Q: What surface of the target does this binder cover?

A: A largely helical face of a bacteriocin immunity protein from Schleiferilactobacillus, where tyrosines and aliphatic side chains lie among polar groups. The binder, an 86-residue minibinder, meets it mainly with its third and fourth helices. All structures and binding effects here are computed, so they are plausible guesses and not measurements.

Q: The target is: MSKPSITEQTQALFSDMYTILGPEFPKIRGFLLQAYKDLDRNAPQVIIARLTNTIYQESLGKRPAYPQQFEDDLAALGRLMTSNGYGYVLGYDWRNRYY

The starting binder, our first working design, is: SLEDELDPELIKLLKKAKAAYGDNEKMYKYAKKALKKLEKLVKKEKNPMKKEIYEVMRKYSEAWIKDKEENGKPSIIYFRPFMALP

Computed backbone of the complex, before any changes:
């Protein structure tokens, strides 16, 4: 039984996050759909960095009440982003985000 | 690795914040210490890539700290500088 790739793990987390968030979060759900599509042609660490930077910017000062599982999935994405030692530069390029 | 490239005292503070996951007041304590260190590092760093990394860390740390102080609803998941550590 083979271990899922980083891309496969990322896809599963994006899908879970989309399912967890209801329609009251239409912007973030839209970003998740775009990020999922972008995984076809981009390294997962790049897309994770882009998505998580976007969510962080949307969250600050607005005090959203995200479900706990969504927050856990975000933490798991952070671990995937840096799992091979190359993702740290991507995580600090704050300009890499959706809107 | 990032740990080998950046200031070791800063990395130690960020690791302490990460180890404090679930204890938002302890996280807050280490985030404030990291912010003070980052302010100095940004000013003194000569390497453009490291300077940019420190500035991004400073901006995210400052934003997280303000949100914690203003809203009292800490989400340690959004403390970006430790989220980027392995």
């Amino acid at each position: 039984m083979s271990k899922p790739s980083i891309t496969e793990q990322t896809q599963a987390l994006f899908s879970d996050m989309y399912t967890i968030l209801g329609p009251e979060f239409p912007k973030i759900r839209g970003f998740l759909l775009q990020a999922y599509k972008d995984l076809d042609r981009n390294a997962p660490q790049v897309i994770i960095a882009r998505l998580t930077n976007t969510i962080y910017q949307e969250s600050l000062g607005k005090r959203p009440a995200y479900p706990q599982q969504f927050e856990d999935d975000l933490a798991a994405l952070g671990r995937l982003m840096t799992s091979n030692g190359y993702g740290y530069v991507l995580g600090y390029d704050w300009r890499n985000r959706y809107y | 690795s990032l740990e080998d490239e950046l200031d070791p005292e800063l990395i130690k503070l960020l690791k302490k914040a990460k180890a404090a996951y679930g204890d938002n007041e302890k996280m807050y304590k280490y985030a404030k210490k990291a912010l003070k260190k980052l302010e100095k590092l940004v000013k003194k760093e000569k390497n453009p890539m490291k300077k940019e990394i420190y500035e991004v860390m400073r901006k995210y740390s400052e934003a997280w700290i303000k949100d914690k102080e203003e809203n009292g609803k800490p989400s340690i998941i959004y403390f970006r500088p430790f989220m980027a550590l392995p």

How do they fit together?

A: On binder helix 3, I53, V56 and M57 gather around target Y92, while Y60 lies against target Y56 and W94. On helix 4, I77 meets target L74, Y78 meets target Y56 and S59, and R80 hydrogen-bonds to target T52 and N53.

Q: Does Y60R/P86D bring about stronger binding than the working design has?

A: No, predicted binding weakens. Binder Y60 starts out hydrogen-bonded to target N53, alongside its aromatic packing, and the terminal P86 grazes target T82. The new design cannot be placed reliably, so neither mutation can be singled out.

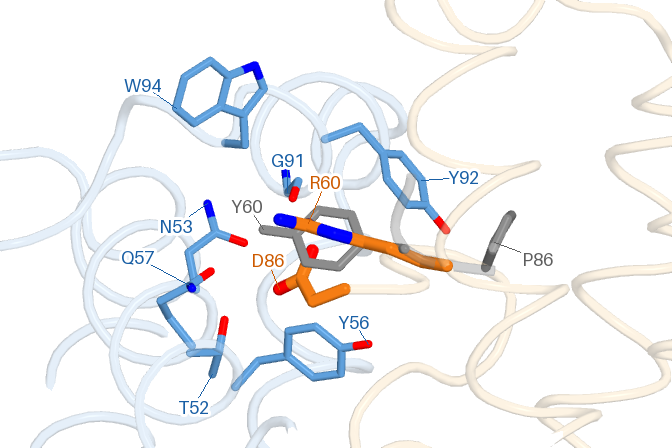
Y60R/P86D, with old side chains in gray, new ones in orange, and target residues including N53, Y56 and W94 in blue. These views use one predicted model apiece and draw its polar contacts as dashes; a bond that most other predictions lack is treated as absent in the text.

Q: Does Y21M/F79I raise, lower or preserve binding?

A: It lowers it, by prediction. Binder Y21, in a loop, only brushes target D72, and F79 on helix 4 has no lasting contact. The variant's position is uncertain, and these sparse contacts do not explain the loss.

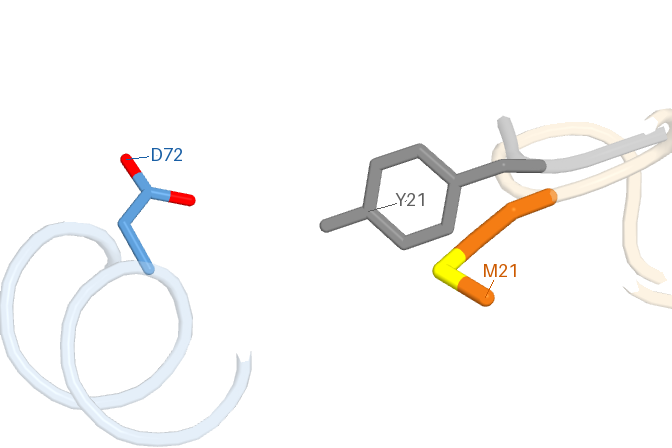
Y21M overlaid on the earlier pose, beside target D72.

Q: Judge D67S/S75D: does binding drop?

A: Yes, it is expected to drop. Binder D67 on helix 3 lightly touches target R63, and loop residue S75 lightly touches target E71. Moving a negative charge away from an arginine and toward a glutamate could be unfavorable, but there is no dependable structure to confirm that.

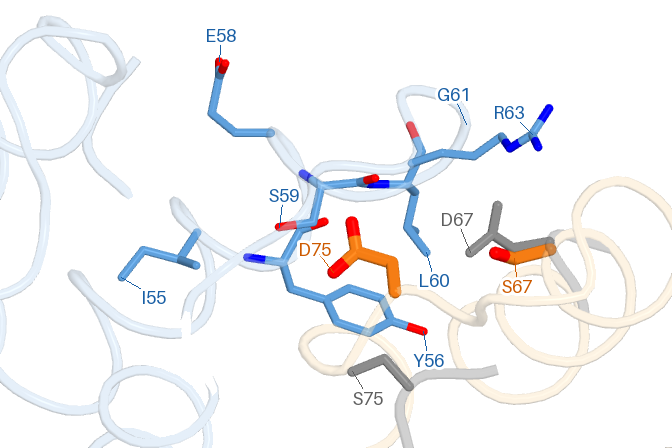
D67S/S75D overlaid on the earlier pose, with target E58, S59 and R63.

Q: Should Y60I/R80S be avoided?

A: Yes, modelled binding drops. Binder Y60 and R80 both hydrogen-bond to target N53, and R80 also bonds to target T52 and the backbone of G91. Both replacements are smaller and may leave this patch underfilled, though the variant has no clear placement.

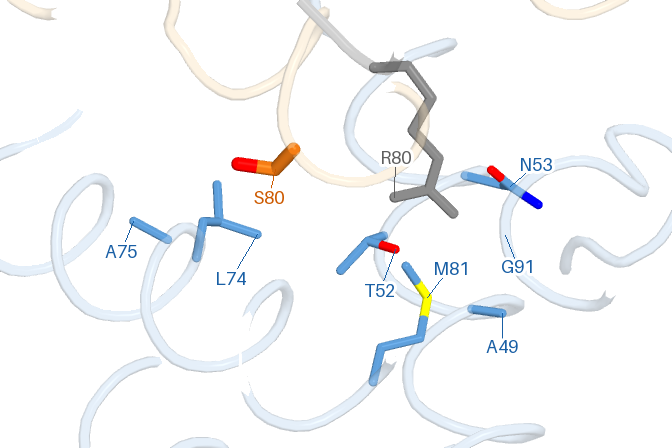
R80S overlaid on the earlier pose, among target T52, N53 and G91.

Q: True or false: L2A/Y60V/A84E binds less tightly than the working design.

A: True, it is predicted to bind less tightly. Binder loop residue L2 rests on target Y88 and Y92, Y60 on target Y56 and W94, and A84, on helix 4, on target Y92. No trustworthy complex emerges, but trimming side chains and adding a charge plausibly suits these rings poorly.

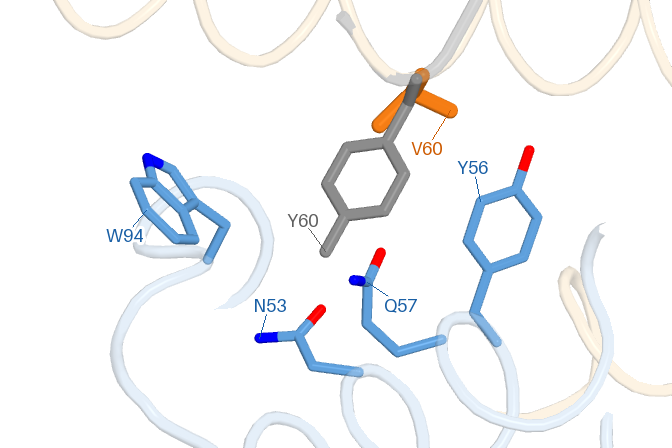
Y60V overlaid on the earlier pose, near target N53, Y56 and W94.

Q: Does K73L/I77Y/R80Y make the binder stickier?

A: No, less sticky in the prediction. Binder loop residue K73 skims target R63, I77 sits against target L74, and R80 supplies its hydrogen bonds. The tyrosines may be too bulky for this face of helix 4, although their contacts remain unresolved.

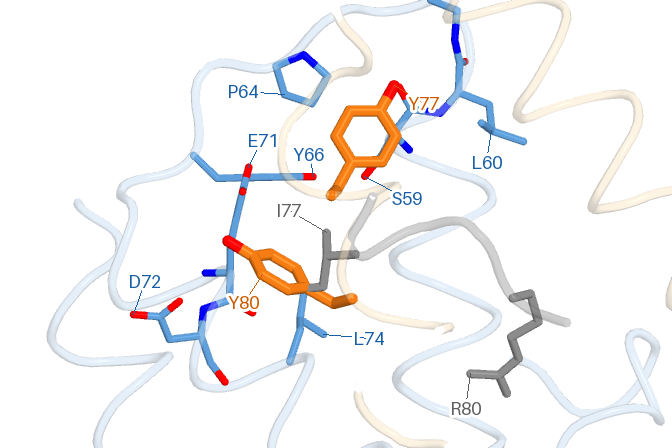
I77Y/R80Y overlaid on the earlier pose, with target Y66, E71 and L74.

Q: Does I77F/R80P/A84F bring about stronger binding?

A: No, computed binding weakens. All are helix 4 positions, originally facing target L74, N53 and Y92 respectively. Proline can disrupt a helix and the new rings could crowd the interface, but without a reliable arrangement the cause stays open.

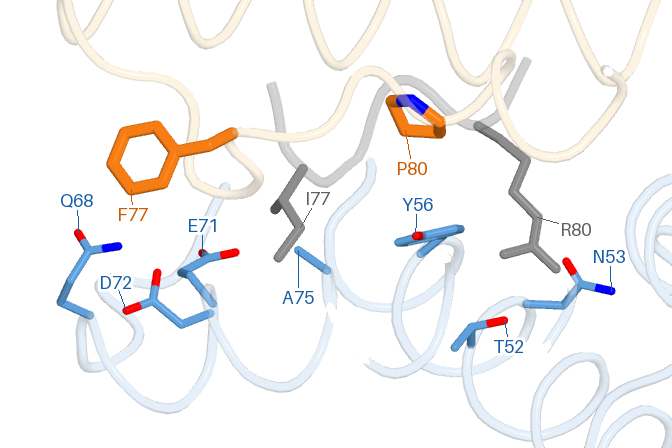
I77F/R80P, with target T52, N53, Y56 and E71.

Q: Does E52Q/I77K/P81M raise, lower or preserve binding?

A: It lowers predicted binding. Binder E52 on helix 3 has no steady partner, I77 meets target L74, and the backbone of P81 hydrogen-bonds to target Y92. A lysine at a hydrophobic contact is a reasonable suspect, though the design finds no convincing fit.

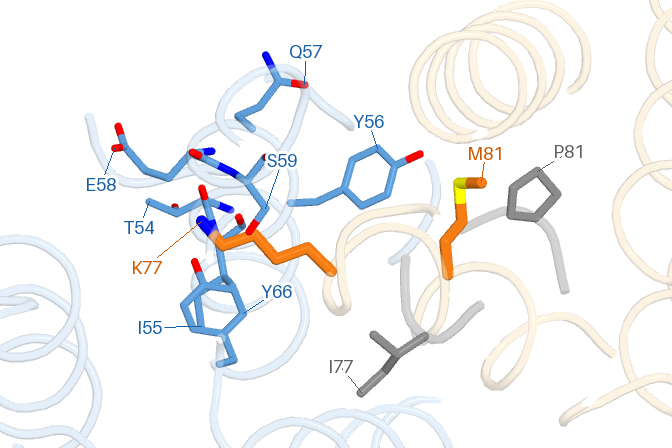
I77K/P81M overlaid on the earlier pose, near target I55, Y56 and S59.

Q: Judge V56N/R80M/P86D: does binding drop?

A: No, predicted binding climbs sharply, and this becomes the working design. Binder position 80 trades arginine's hydrogen bonds for methionine's packing against target T52, L74 and L77, suggesting that a flexible, nonpolar side chain suits this hollow. Binder N56 keeps target Y92 but gives up W94, and D86 settles against target T82.

Elsewhere, binder Y21 gains a hydrogen bond to the backbone of target E71, while binder P81 and M83 pick up target G91 and R79 respectively. The gain belongs to the mutations as a set.

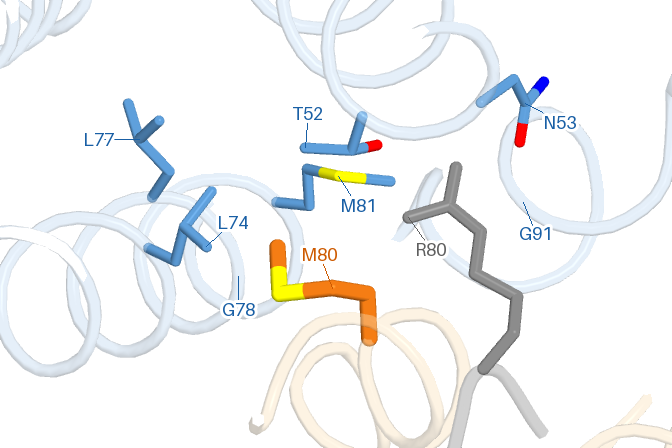
R80M among target T52, N53, L74 and L77.

Q: Should N56Q/I77A/F82M be avoided?

A: Yes, expected binding drops steeply. In the working design, binder I77 nestles among target T52, I55, Y56 and L74, while binder N56 leans on target Y92 and F82, on helix 4, just reaches it. Alanine probably leaves a cavity where isoleucine sits, but the variant cannot be positioned with confidence.

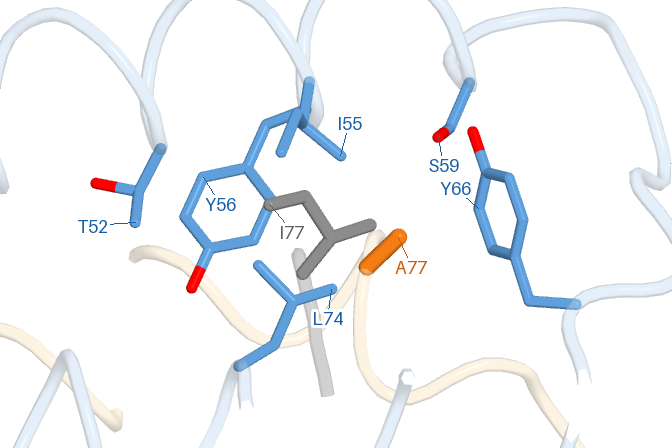
I77A among target T52, I55, Y56 and L74.

Q: True or false: K18Q/F82M binds less tightly than the working design.

A: True, far less tightly as modelled. Binder K18 on helix 1 and F82 lose their faint contacts with target T82 and Y92 respectively, while binder Y21 gains packing and a hydrogen bond at target D72. Such small changes do not account for so large a fall.

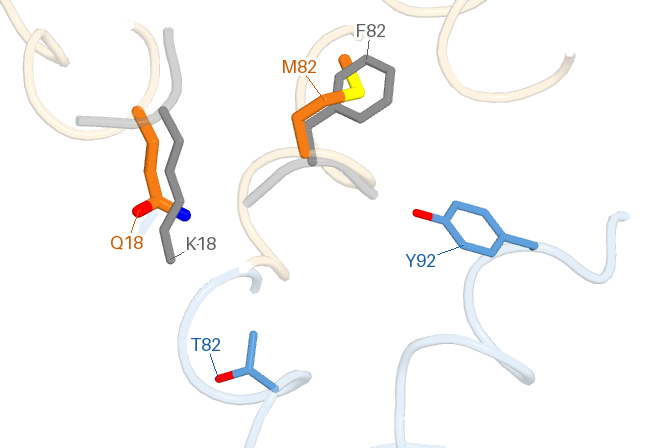
K18Q/F82M, with target T82 and Y92.

Q: Does Y60R/A63L make the binder stickier?

A: Yes, it is predicted to be stickier, and both mutations join the working design. On helix 3, R60 lies against target Y56 as the tyrosine does, and L63 packs against that same ring, which alanine hardly reaches. Fuller coverage of the ring may outweigh the contacts lost between binder M83 and target R79, and binder A84 and target G87.

The working design now holds Y60R and P86D, the pair that fares worse in the starting binder, so their effect appears to depend on the surrounding sequence.

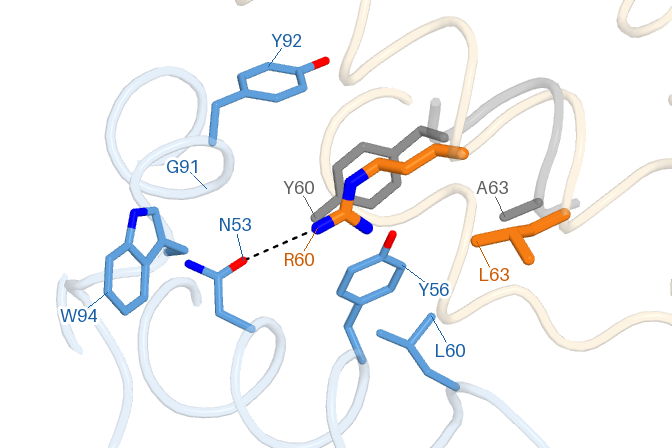
Y60R/A63L, with target Y56, L60 and W94.

Q: Does L2Y/I53Y/P81I bring about stronger binding?

A: No, predicted binding weakens greatly. Binder position 2 lets go of target V89, position 81 moves from target Y92 to G91, and binder N56 loses Y92 too. The new Y53 on helix 3 does press against target Y92, but apparently does not compensate.

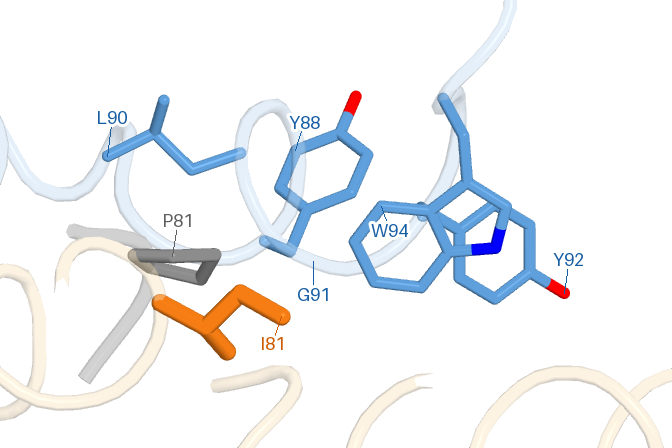
P81I beside target Y88, G91 and Y92.

Q: Does E62K/L63V/L85I raise, lower or preserve binding?

A: It lowers computed binding substantially. The shorter V63 touches target L60 instead of Y56. Binder loop position 85 leaves target Y88 and only grazes T82, and binder S75 slips off target R63. Position 62 on helix 3 has no stable contact either way. Uncovering the target tyrosines is a likely cost, even with such conservative swaps.

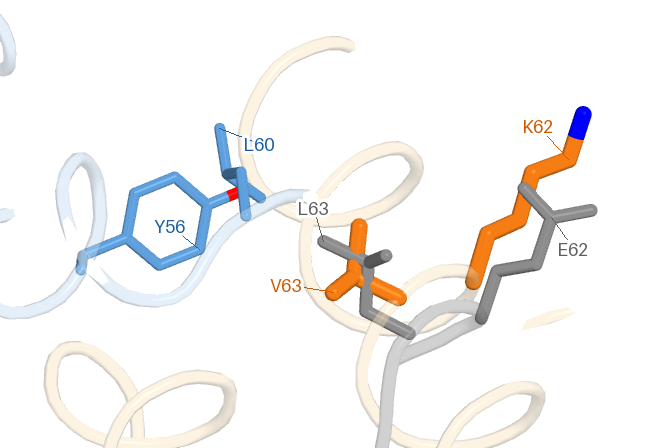
E62K/L63V, with target Y56 and L60.

Q: Judge N56Y/S75A: does binding drop?

A: Yes, it drops heavily in the prediction. The binder's new tyrosine reaches target W94 as well as Y92, but A75 loses serine's hydrogen bond to target E71 and its contact with R63. Binder M80 shifts from target L77 to G78, and L85 leaves target Y88, although L2 gains target Y92. The added aromatic packing seems not to repay these losses.

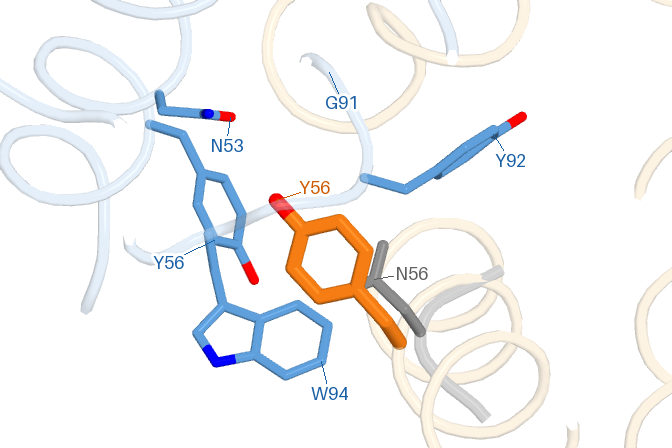
Binder mutation N56Y near target Y92 and W94.

Q: Should K59L/D86L be avoided?

A: Yes, modelled binding falls a long way. Binder positions 59, on helix 3, and 86 only skim target Y56 and T82 respectively, before and after. The changes lie elsewhere: binder N56 and M57 leave target Y92, and L2 leaves target V89, while N56 gains target W94 and A84 gains target T82 and L90. The harm may therefore be indirect.

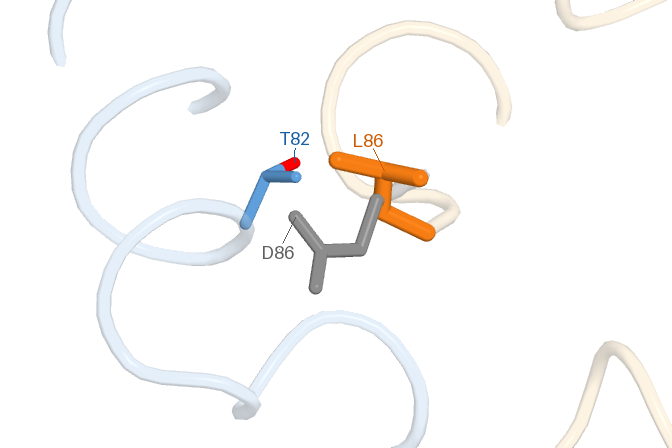
D86L beside target T82.

Q: True or false: M57R/F82N binds less tightly than the working design.

A: True, it is expected to bind much less tightly. Binder position 57 swaps packing against target Y92 for a hydrogen bond to Y88, and N82 forms a backbone-to-backbone hydrogen bond with target G91. The binder shifts, pulling its N56 and P81 off target Y92 and its L2 off target V89. The new bonds look like a poor trade for that packing.

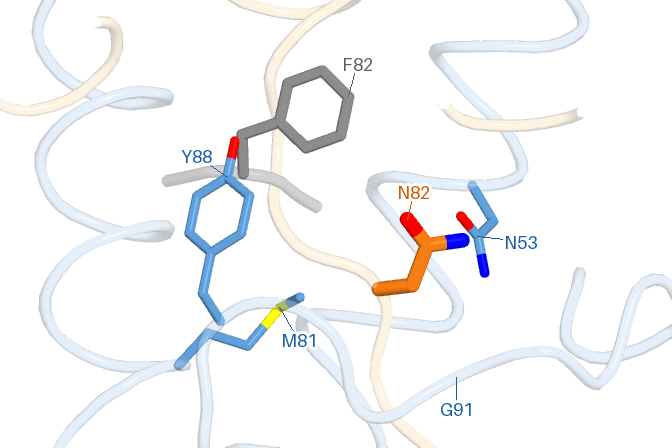
F82N, with the old binder overlaid on the new pose, near target M81, Y88 and G91.

Q: Does D67W/F82H/A84E make the binder stickier?

A: No, far less sticky by prediction. In the working design, binder D67 forms a salt bridge with target R63, F82 brushes target Y92, and A84 tucks against target M81 and Y88. Tryptophan cannot keep the salt bridge, and glutamate brings charge to a largely nonpolar spot. Either could matter, but no dependable placement shows which.

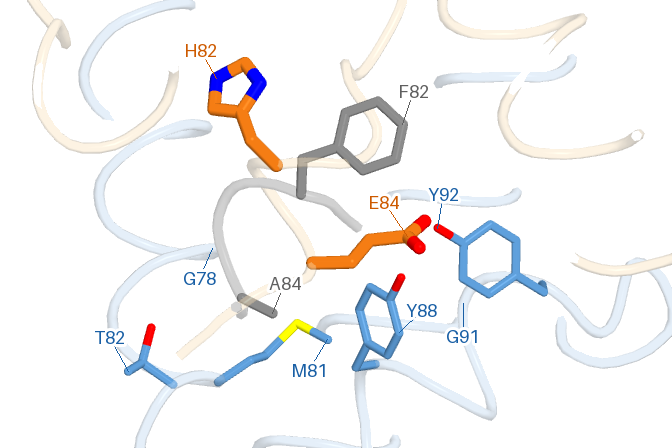
F82H/A84E overlaid on the earlier pose, with target M81, Y88 and Y92.

Q: Which design comes out best overall?

A: The one carrying V56N/Y60R/A63L/R80M/P86D. It is predicted to bind far better than the start, with a confidently modelled interface.

Its sequence is: SLEDELDPELIKLLKKAKAAYGDNEKMYKYAKKALKKLEKLVKKEKNPMKKEIYENMRKRSELWIKDKEENGKPSIIYFMPFMALD

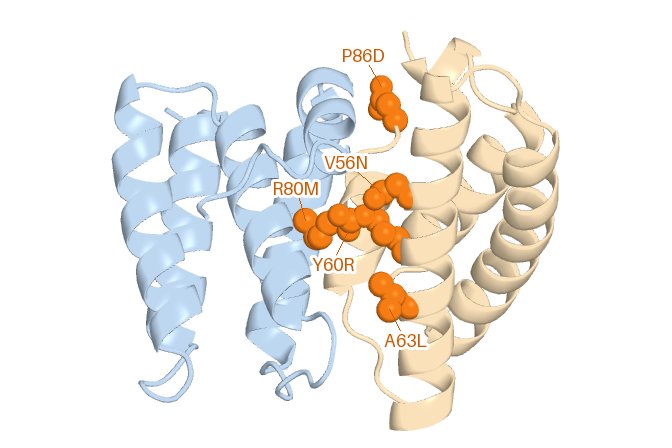
The whole final complex, with the target pale blue, the binder pale orange, and side chains that differ from the start as orange spheres.

Q: What does this target want from a binder?

A: The predictions favor a nonpolar center on binder helix 4: isoleucine at 77 among target T52, I55, Y56 and L74, flexible methionine at 80 reaching target L74 and L77, and small alanine at 84 against target M81 and Y88. They also favor keeping the target's tyrosines covered. Binder R60, L63 and Y78 cover target Y56, binder N56, M57 and P81 cover target Y92, and binder L85 covers target Y88, with L2 on neighboring target V89.

Around that center, they favor matched polar groups: an acid at binder 67 for target R63, a serine at 75 for target E71, and a tyrosine at 21 for target D72 and the backbone of E71.

They disfavor designs that put charge or bulky rings at binder 77 or 84, shrink 77 or 63, remove those polar partners, or gain a contact at the expense of the packing around target Y92. Every design changes several residues together, so each of these preferences is an inference, and a mutation that fares poorly in one combination may still belong in another.